# Antibody replacements against Tail protein X

Target, bacterial Tail protein X: MTQAYLEHITKPGERWDLIAYRYYGNAKLLHHILKANPNMLCNPDRPVPLILEPGITLRIPVLEQAQIEAVRLPPWKQGAT

Starting antibody Fv: VH: QVQLVQSGAEVKKPGSSVKVSCKASGGTDIIFYISWVRQAPGQGLEWMGWILAMLDEINYAQKFQGRVIITADESSNTAYMELNSLKSEDTAVYYCAKTTVFNWDYYSAGSGEIKQIWGQGTMVTVSS VL: DIVLTQTPLSLPVSLGDQASISCRSSQSLLDSNGNNWLHWYLQKPGQSPKLLIYKASNRASGVPDRFSGSGSGTDFTLKISRVEAEDLGVYFCSQSLNNNSKTFGAGTKLELK

Structure prediction before any mutation:
Amino acid sequence: MTQAYLEHITKPGERWDLIAYRYYGNAKLLHHILKANPNMLCNPDRPVPLILEPGITLRIPVLEQAQIEAVRLPPWKQGAT
Amino acid sequence: QVQLVQSGAEVKKPGSSVKVSCKASGGTDIIFYISWVRQAPGQGLEWMGWILAMLDEINYAQKFQGRVIITADESSNTAYMELNSLKSEDTAVYYCAKTTVFNWDYYSAGSGEIKQIWGQGTMVTVSS
Amino acid sequence: DIVLTQTPLSLPVSLGDQASISCRSSQSLLDSNGNNWLHWYLQKPGQSPKLLIYKASNRASGVPDRFSGSGSGTDFTLKISRVEAEDLGVYFCSQSLNNNSKTFGAGTKLELK
């Protein structure tokens, strides 16, 4: 099964969490973007800056609407179907 | 307030295995590293490996490749280190350490402080 | 593996003394961006290690300014301007230049004469 991706080229001052908010409506989904861009990770002693340098190309995985909406639901409504 | 609490001391026979747990509590980080480091009595520190919990990215030190299994259970915020085929030279205190992936301080961009919290250690004694 | 050699292995001091600990790396720890991936840890008796200095010269949060780190490439130094009782313990240097390899020096025990 092939994962679909969009390309996002960073502009000055962009943040990982706000990019996730732009594409998914939820900043907490940023781990999907991080997993899709493993070259941005290093090791435990080298934290990733929250603010990205401009001109970086990020792969943005296309999430299914159910994945996005399940995160938005209150806990008691998740899994109702 | 973030804390790491490790499982209690263990006494093991050669050839057996040990599984040490490391439970994180009080944190708000979604994505973080858990590293494992050991210290034999009177000796220095030795890195064993790390896991990036949410992403299931795992790295082992070459010395321990094939004997160590590092895992994490996101639902309980607990990481595990299992060391197999124990020998007397594996007698040591085993530590876990949590490190954040992101520096959330805007002014830290590009200069990032290493923010790290250690568990209390777990003594594992291997004796025949 | 990158080998870190600390000297001295034992450093007896009186309170108020200046202390100096050396760490030498078998390879340069300076990356192409100008960062030295050398860190200092203090392990007090009966406690877990704690990060003291990161990237050669940056004090971690809560570390007193009597601690300073210096050096570049292969030679690094930790200095304590006036040793206090809470500074006693074992000091380790550590390197994290490569993503899947981390090593520690053998340690320097700072102890009262």
């Amino acid at each position: 099964m092939t994962q679909a991706y969009l390309e996002h080229i960073t502009k000055p001052g962009e943040r990982w969490d706000l990019i996730a908010y732009r594409y998914y409506g939820n900043a907490k989904l940023l781990h999907h973007i991080l997993k899709a861009n493993p070259n941005m990770l290093c090791n435990p002693d080298r934290p990733v800056p929250l603010i990205l340098e401009p001109g970086i190309t990020l792969r943005i995985p296309v999430l299914e609407q159910a994945q996005i909406e399940a995160v938005r639901l209150p806990p008691w409504k998740q899994g109702a179907t | 307030q973030v804390q790491l609490v490790q499982s209690g001391a263990e006494v093991k026979k050669p050839g057996s295995s040990v599984k040490v747990s490391c439970k994180a509590s009080g944190g708000t980080d979604i994505i973080f590293y858990i590293s494992w480091v050991r210290q034999a009595p009177g000796q220095g520190l030795e890195w064993m490996g790390w896991i990036l919990a949410m992403l299931d990215e795992i790295n082992y030190a070459q010395k321990f490749q094939g004997r160590v299994i590092i895992t994490a259970d996101e639902s309980s915020n607990t990481a595990y280190m299992e060391l197999n085929s124990l020998k007397s030279e594996d007698t040591a205190v085993y530590y876990c350490a949590k490190t954040t992936v992101f520096n959330w301080d805007y002014y830290s961009a590009g200069s990032g402080e290493i923010k790290q919290i250690w568990g209390q250690g777990t003594m594992v004694t291997v004796s025949s | 593996d990158i080998v870190l050699t600390q000297t001295p292995l034992s450093l007896p001091v009186s309170l108020g003394d200046q202390a100096s600990i050396s760490c030498r790396s078998s390879q340069s720890l300076l990356d192409s961006n100008g960062n030295n991936w050398l860190h200092w840890y203090l392990q007090k008796p009966g406690q877990s290690p704690k990060l003291l200095i990161y990237k050669a010269s940056n004090r971690a949060s809560g570390v007193p300014d009597r601690f300073s780190g210096s050096g570049s490439g292969t030679d690094f130094t930790l200095k304590i301007s006036r040793v206090e009782a809470e500074d006693l313990g074992v000091y380790f240097c550590s390197q994290s230049l490569n993503n899947n390899s981390k090593t520690f020096g053998a340690g320097t025990k700072l102890e009262l004469k």

The target site combines a helical patch, including Leu30, His31, Leu34, Lys35 and Leu41, with a loop from Cys42 to Glu53, where Asp45 and Arg46 lie between prolines.

Antibody residues are labelled heavy or light, and all others belong to the target. Numbering is sequential along each chain. All structures and binding effects here come from computation rather than experiment.

## Round 1: heavy Met54 to Ile, heavy Thr99 to Ser, heavy Ile114 to Phe

Problem: How do these CDR-H2 and CDR-H3 replacements affect the starting design?

Solution: Computed binding goes up, making this the running best. The larger heavy Phe114 keeps the contact with Asp45 and reaches Pro47, a good partner for an aromatic ring. Heavy Ser99 adds a hydrogen bond to the Pro44 backbone, while heavy Ile54 still touches His31. Either new contact could contribute.

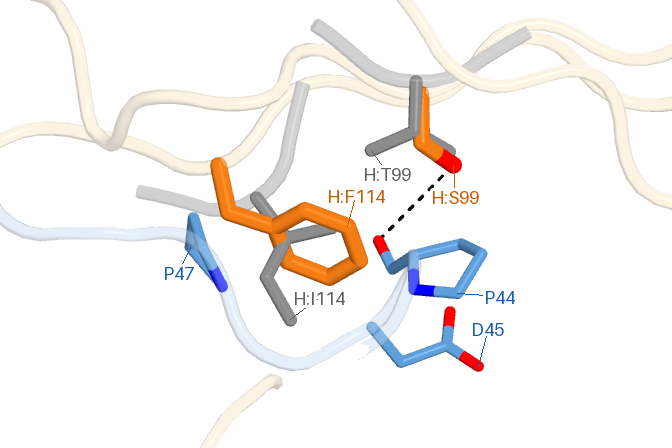
Heavy Ile114 to Phe and heavy Thr99 to Ser in the new pose, with old side chains gray, new ones orange, and target Pro44, Asp45 and Pro47 blue. Only one of the repeated predictions is pictured each time, with dashes for its possible hydrogen bonds; only those that persist from model to model count as bonds in the text.

## Round 2: heavy Tyr33 to Arg, heavy Asp56 to Glu, light Leu97 to Ile

Problem: What does a positive charge in CDR-H1 do alongside two conservative replacements?

Solution: Predicted affinity decreases sharply. Previously, heavy Tyr33 lay against Asn43 and Pro44, heavy Asp56 paired with Lys35, and the light Leu97 backbone bonded to Arg46. The variant cannot be placed reliably, so lost aromatic packing is only a possible cause.

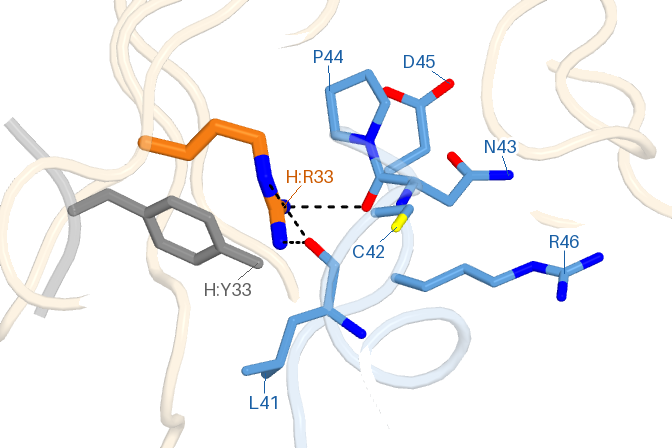
Heavy Tyr33 to Arg, with target Asn43 and Pro44.

## Round 3: heavy Ile30 to Asp, heavy Ser99 to Met, heavy Asn103 to Leu, light His39 to Asn

Problem: How does this set, which makes CDR-H3 more hydrophobic, fare?

Solution: It is computed to be strongly unfavorable. The pose shifts, and heavy Leu103 settles among Trp16, Leu30, Leu34, Val48 and Leu50. However, heavy positions 99 and 103 and light position 39 lose their hydrogen bonds to the target loop, which may outweigh that packing. Heavy position 30 remains peripheral.

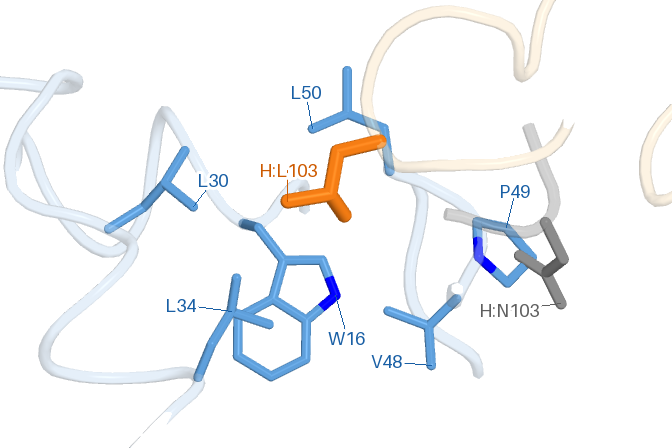
Heavy Asn103 to Leu in the new pose, with target Trp16, Leu34, Val48 and Leu50.

## Round 4: heavy Trp50 to Asp, light Asp31 to Ser

Problem: What if CDR-H2 gains an acid and CDR-L1 gives one up?

Solution: Computed binding goes down steeply, and no dependable pose emerges. The replacements remove a broad ring from Pro44 and a salt bridge from Arg46. Either loss could matter.

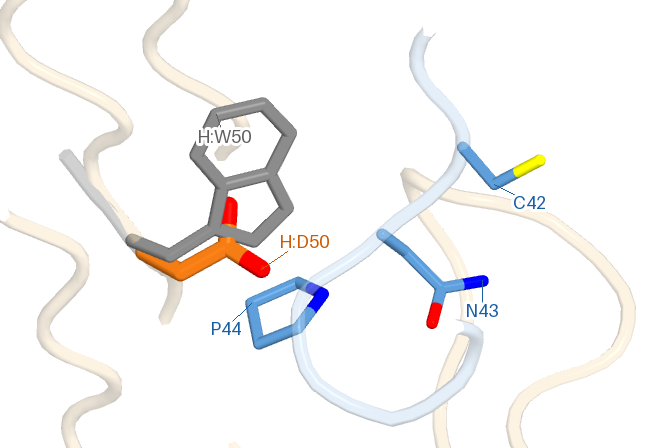
Heavy Trp50 to Asp, overlaid on the earlier pose beside target Asn43 and Pro44.

## Round 5: heavy Leu55 to Gln, heavy Ala109 to Val

Problem: What follows from an amide in CDR-H2 and extra bulk in CDR-H3?

Solution: The predicted effect is negative. Heavy Gln55 retains Leu34 and Lys35 but loses His31 and Leu41, and the neighboring salt bridge to Lys35 disappears. Heavy position 109 makes no lasting contact in either form, so the likelier explanation is that the helical patch prefers a nonpolar partner.

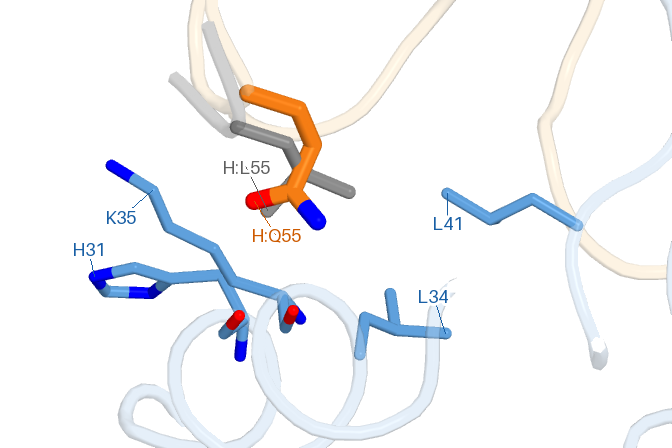
Heavy Leu55 to Gln, with target His31, Leu34, Lys35 and Leu41.

## Round 6: heavy Ile30 to Asn, heavy Tyr33 to Ala

Problem: How does the design respond to these CDR-H1 replacements?

Solution: The pair is predicted to be highly deleterious. Heavy Ala33 touches Pro44 but no longer Asn43, and heavy position 30 loses its glancing contacts. The pose shifts, taking heavy Ile31 off Leu30 and His31. The tyrosine ring may help set the antibody's orientation.

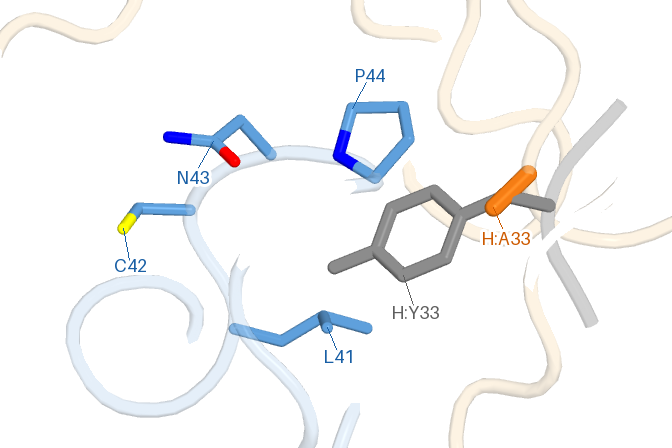
Heavy Tyr33 to Ala, with target Asn43 and Pro44.

## Round 7: heavy Ile54 to Asn, heavy Thr100 to Val, light His39 to Tyr

Problem: What happens when two heavy loops change along with the light framework?

Solution: Predicted affinity decreases greatly, leaving the pose uncertain. In the running best, heavy Ile54 touches His31, heavy Thr100 grazes Pro44 and Pro47, and light His39 bonds to the Asp45 backbone. Tyrosine might crowd that last site, though its effect is not isolated.

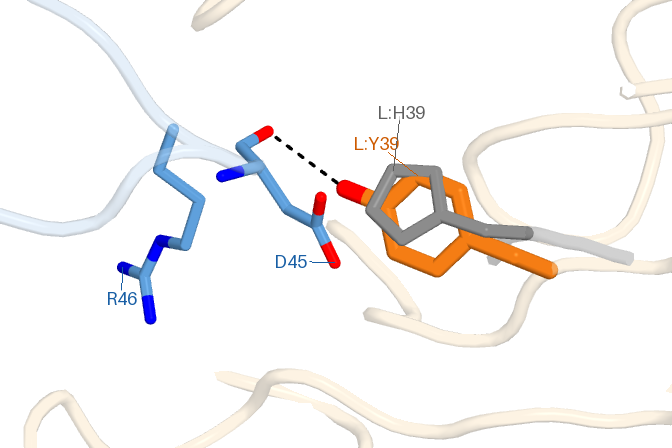
Light His39 to Tyr, with target Asp45 and Arg46.

## Round 8: heavy Glu57 to Lys, heavy Gly112 to Gln

Problem: What comes of reversing a CDR-H2 charge and adding a CDR-H3 side chain?

Solution: The predicted effect is positive, and both replacements carry forward. Heavy Lys57 rests against Leu41, which glutamate only brushed, perhaps using its longer hydrocarbon stem. Heavy Gln112 just reaches Pro47 and Pro49, where glycine made no stable contact. Elsewhere, packing grows while some hydrogen bonds vanish, so no single cause stands out.

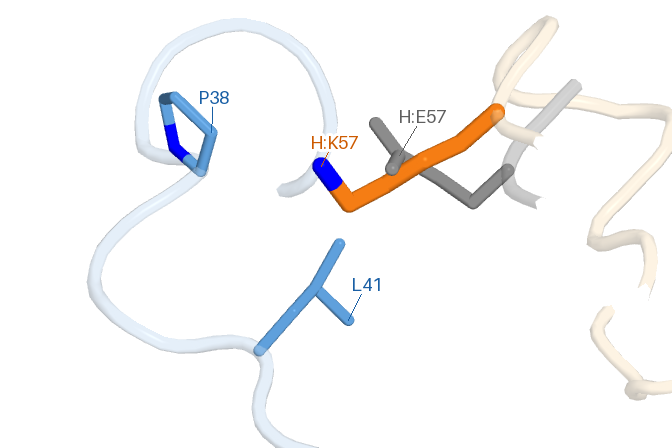
Heavy Glu57 to Lys, with target Pro38 and Leu41.

## Round 9: heavy Leu55 to Ile, heavy Val101 to Lys, heavy Phe102 to Glu, light Asn99 to Asp

Problem: How do three new CDR3 charges combine with a reshaped CDR-H2 side chain?

Solution: Predicted affinity increases, giving a new running best. Heavy Ile55 keeps leucine's partners, heavy position 101 moves from Val48 to Pro47 and Pro49, and the hydrogen bond from light position 99 switches from Cys42 to Asn43.

Heavy Glu102 gives up phenylalanine's contacts with Trp16, Leu30, Leu34, Val48 and Leu50. Yet the pose shifts, bringing heavy Ile31 onto Trp16 and Leu34, and heavy Ile30 onto Leu50. CDR-H1 appears to compensate by taking over this hydrophobic surface.

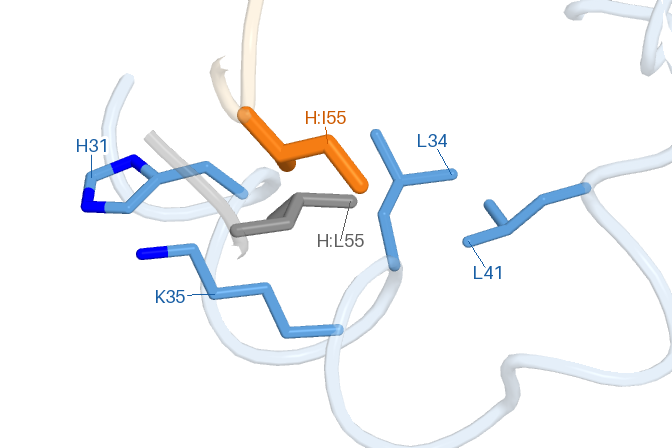
Heavy Leu55 to Ile, with target His31, Leu34, Lys35 and Leu41.

## Round 10: heavy Tyr33 to Phe, light Asp99 to Gln, light Lys102 to Asn

Problem: What is the effect of removing a CDR-H1 hydroxyl and two CDR-L3 charges?

Solution: The set is computed to be very unfavorable, with no trustworthy pose. In the running best, heavy Tyr33 now bonds to the Leu41 and Val48 backbones, light Asp99 bonds to Asn43, and light Lys102 pairs with Asp45. Phenylalanine lacks the bonding hydroxyl and asparagine cannot form a salt bridge, so both are plausible causes.

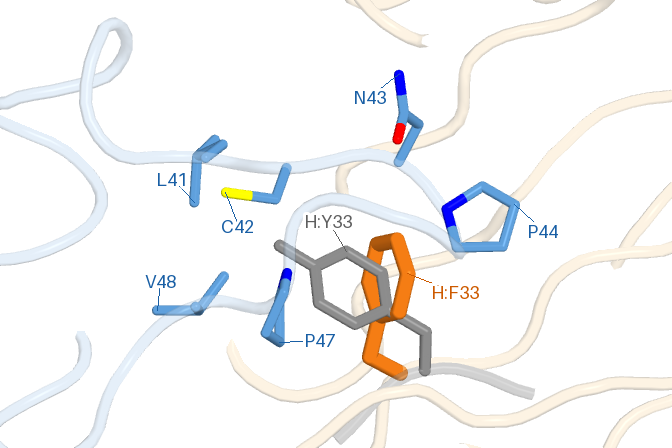
Heavy Tyr33 to Phe, with target Leu41, Pro44 and Val48.

## Round 11: heavy Ile54 to Phe, heavy Ile55 to Val, heavy Thr100 to Arg, heavy Phe114 to Ile

Problem: What does redistributing bulk across CDR-H2 and CDR-H3 do?

Solution: Computed binding goes down markedly. The two original isoleucines covered the helical patch, heavy Phe114 met Asp45 and Pro47, and heavy Thr100 skimmed Pro47. The new sizes may spoil that fit, but there is no reliable structure to show how.

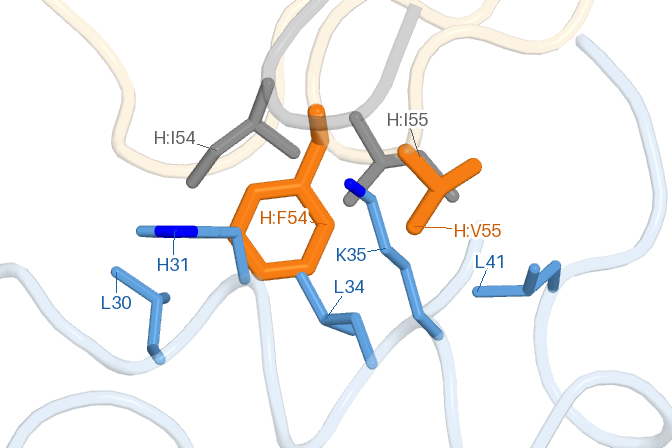
Heavy Ile55 to Val and heavy Ile54 to Phe, overlaid on the earlier pose beside target Leu30, Leu34 and Leu41.

## Round 12: heavy Tyr33 to Ser, heavy Lys101 to Met

Problem: How does a small hydroxyl side chain in CDR-H1 fare with methionine in CDR-H3?

Solution: The predicted effect is strongly negative. Heavy Met101 preserves lysine's packing against Pro47 and Pro49. Heavy Ser33, however, keeps only Pro44, and heavy Ile31 leaves Trp16, Leu30 and Leu50. Serine is probably too short to span the loop as tyrosine does.

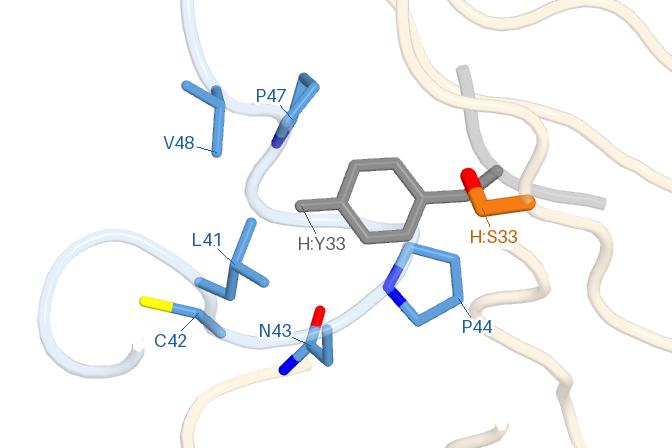
Heavy Tyr33 to Ser, with target Leu41, Pro44 and Val48.

## Round 13: heavy Thr100 to Ser, heavy Trp104 to Lys

Problem: What if CDR-H3 becomes more polar at these positions?

Solution: The pair is predicted to be beneficial and joins the running best. Heavy position 100 grazes Pro47 before and after, and neither residue at heavy position 104 engages the target consistently. The contacts do not explain the gain.

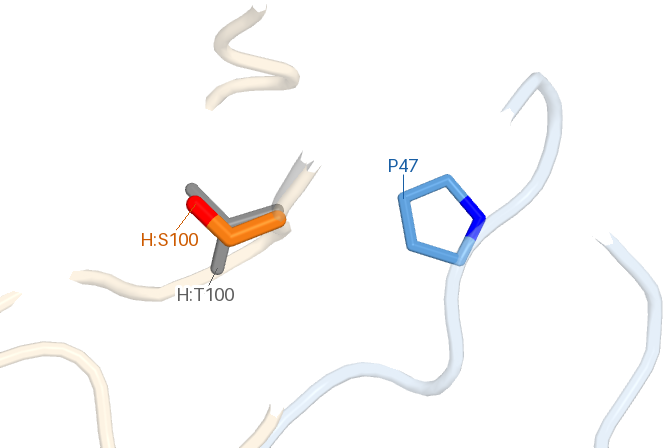
Heavy Thr100 to Ser, with target Pro47.

## Round 14: heavy Ile30 to Leu, light Asn33 to Asp

Problem: What do similarly sized replacements in CDR-H1 and CDR-L1 do?

Solution: They are predicted to be neutral, so the running best stands. Heavy Leu30 keeps target Leu50 and trades target Leu30 for Asp17, apparently an even exchange. Light position 33 has no persistent partner either way.

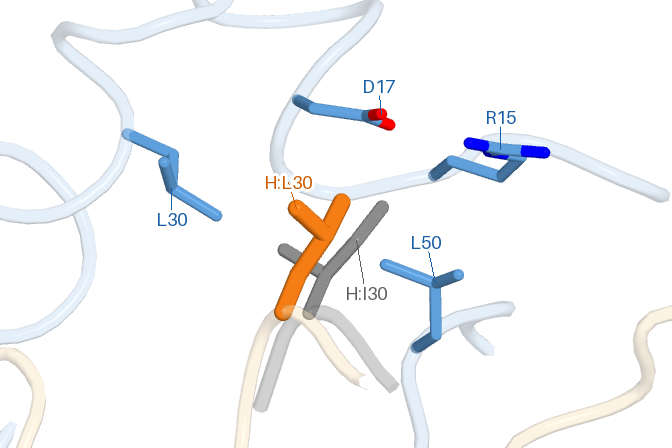
Heavy Ile30 to Leu, with target Asp17, Leu30 and Leu50.

## Round 15: heavy Ile30 to Leu, heavy Phe32 to Tyr

Problem: How does the same leucine fare with a nearby hydroxyl added?

Solution: Computed binding is essentially unchanged, and neither replacement is kept. Heavy Leu30 makes the same trade, while neither ring at heavy position 32 holds a target contact. Heavy position 30 seems to tolerate either branching pattern.

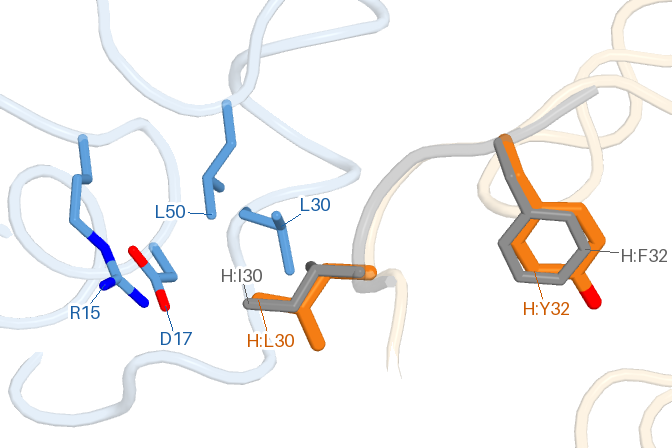
Heavy Ile30 to Leu and heavy Phe32 to Tyr, with target Asp17, Leu30 and Leu50.

## Round 16: heavy Tyr33 to His, heavy Lys101 to Ile, light Trp37 to Tyr

Problem: What results from two smaller rings and a branched CDR-H3 residue?

Solution: Predicted affinity decreases sharply, and the pose is unresolved. Histidine may fall short of the backbone groups that heavy Tyr33 bridges. The other replacements could disturb light Trp37's packing against Arg46, or heavy Lys101's proline contacts and backbone bond to Leu50.

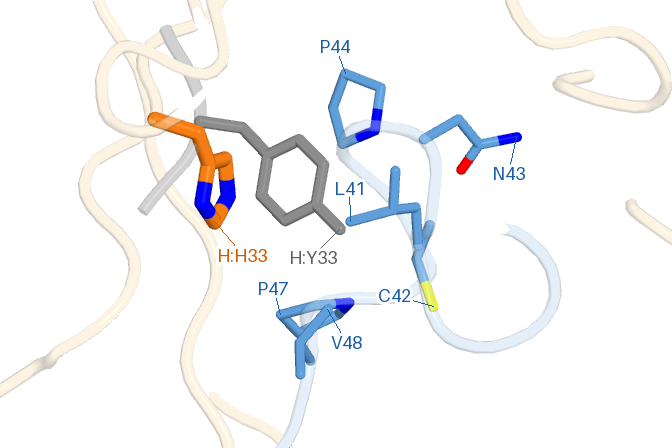
Heavy Tyr33 to His, with target Leu41, Pro44 and Val48.

## Round 17: heavy Tyr33 to Ser, heavy Leu52 to Val, heavy Ile54 to Phe, heavy Ile55 to Gly

Problem: How does serine in CDR-H1 combine with a remodelled CDR-H2?

Solution: The combination is predicted to be severely deleterious. Heavy Ser33 again retains only Pro44. Heavy Val52 still meets Leu41, but heavy Phe54 and heavy Gly55 lose hold of the helical patch. Thinner packing on both parts of the site probably explains the drop.

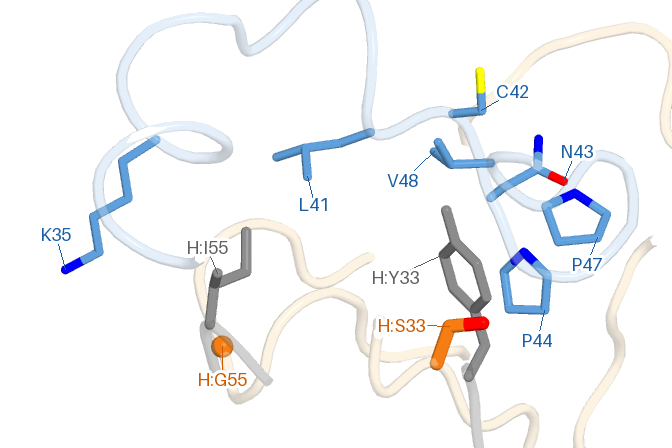
Heavy Tyr33 to Ser and heavy Ile55 to Gly, with target Lys35, Leu41 and Pro44.

## The final design

The overall best comes from round 13 and carries the replacements of rounds 1, 8, 9 and 13. Its interface is modelled with confidence, and its predicted binding is far better than the starting design's.

Final sequence: VH: QVQLVQSGAEVKKPGSSVKVSCKASGGTDIIFYISWVRQAPGQGLEWMGWILAIIDKINYAQKFQGRVIITADESSNTAYMELNSLKSEDTAVYYCAKSSKENKDYYSAGSQEFKQIWGQGTMVTVSS VL: DIVLTQTPLSLPVSLGDQASISCRSSQSLLDSNGNNWLHWYLQKPGQSPKLLIYKASNRASGVPDRFSGSGSGTDFTLKISRVEAEDLGVYFCSQSLNDNSKTFGAGTKLELK

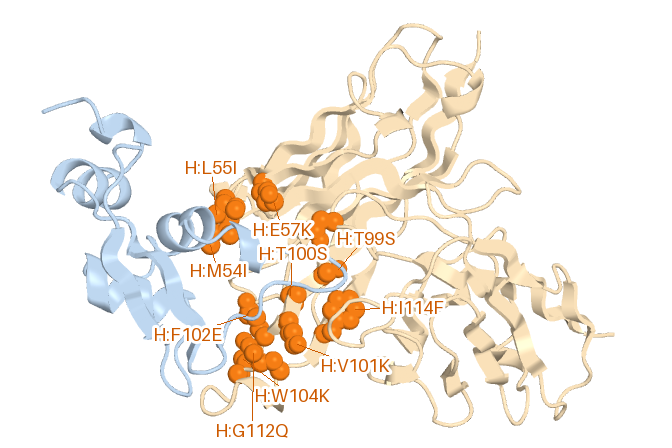
The final complex, with the target pale blue, the antibody pale orange and side chains that differ from the start as orange spheres.

## What this target wants

At the target loop, the predictions favor heavy Tyr33, whose ring lies against Asn43, Pro44, Pro47 and Val48 and which bonds to the Leu41 and Val48 backbones. Every variant replacing it fares far worse, although each also carries other replacements. Aromatic heavy Trp50 and heavy Phe114 cover prolines, and small heavy Ser99 bonds to Pro44.

On the hydrophobic surface around the helices, they favor branched nonpolar side chains at heavy positions 30, 31, 52, 54 and 55, with heavy Lys57 beside Leu41.

For the loop's polar residues, the favored partners come from the light chain. Light Lys102, light His39 and light Ser96 offer Asp45 a positive charge and hydrogen bonds, light Asp99 bonds to Asn43, and light Trp37 supports Arg46.

The predictions argue against shrinking the aromatics around the loop, stripping Asp45 of its partners, or placing a polar or tiny residue at heavy position 55. They also caution against trading the loop's hydrogen bonds for hydrophobic contact alone.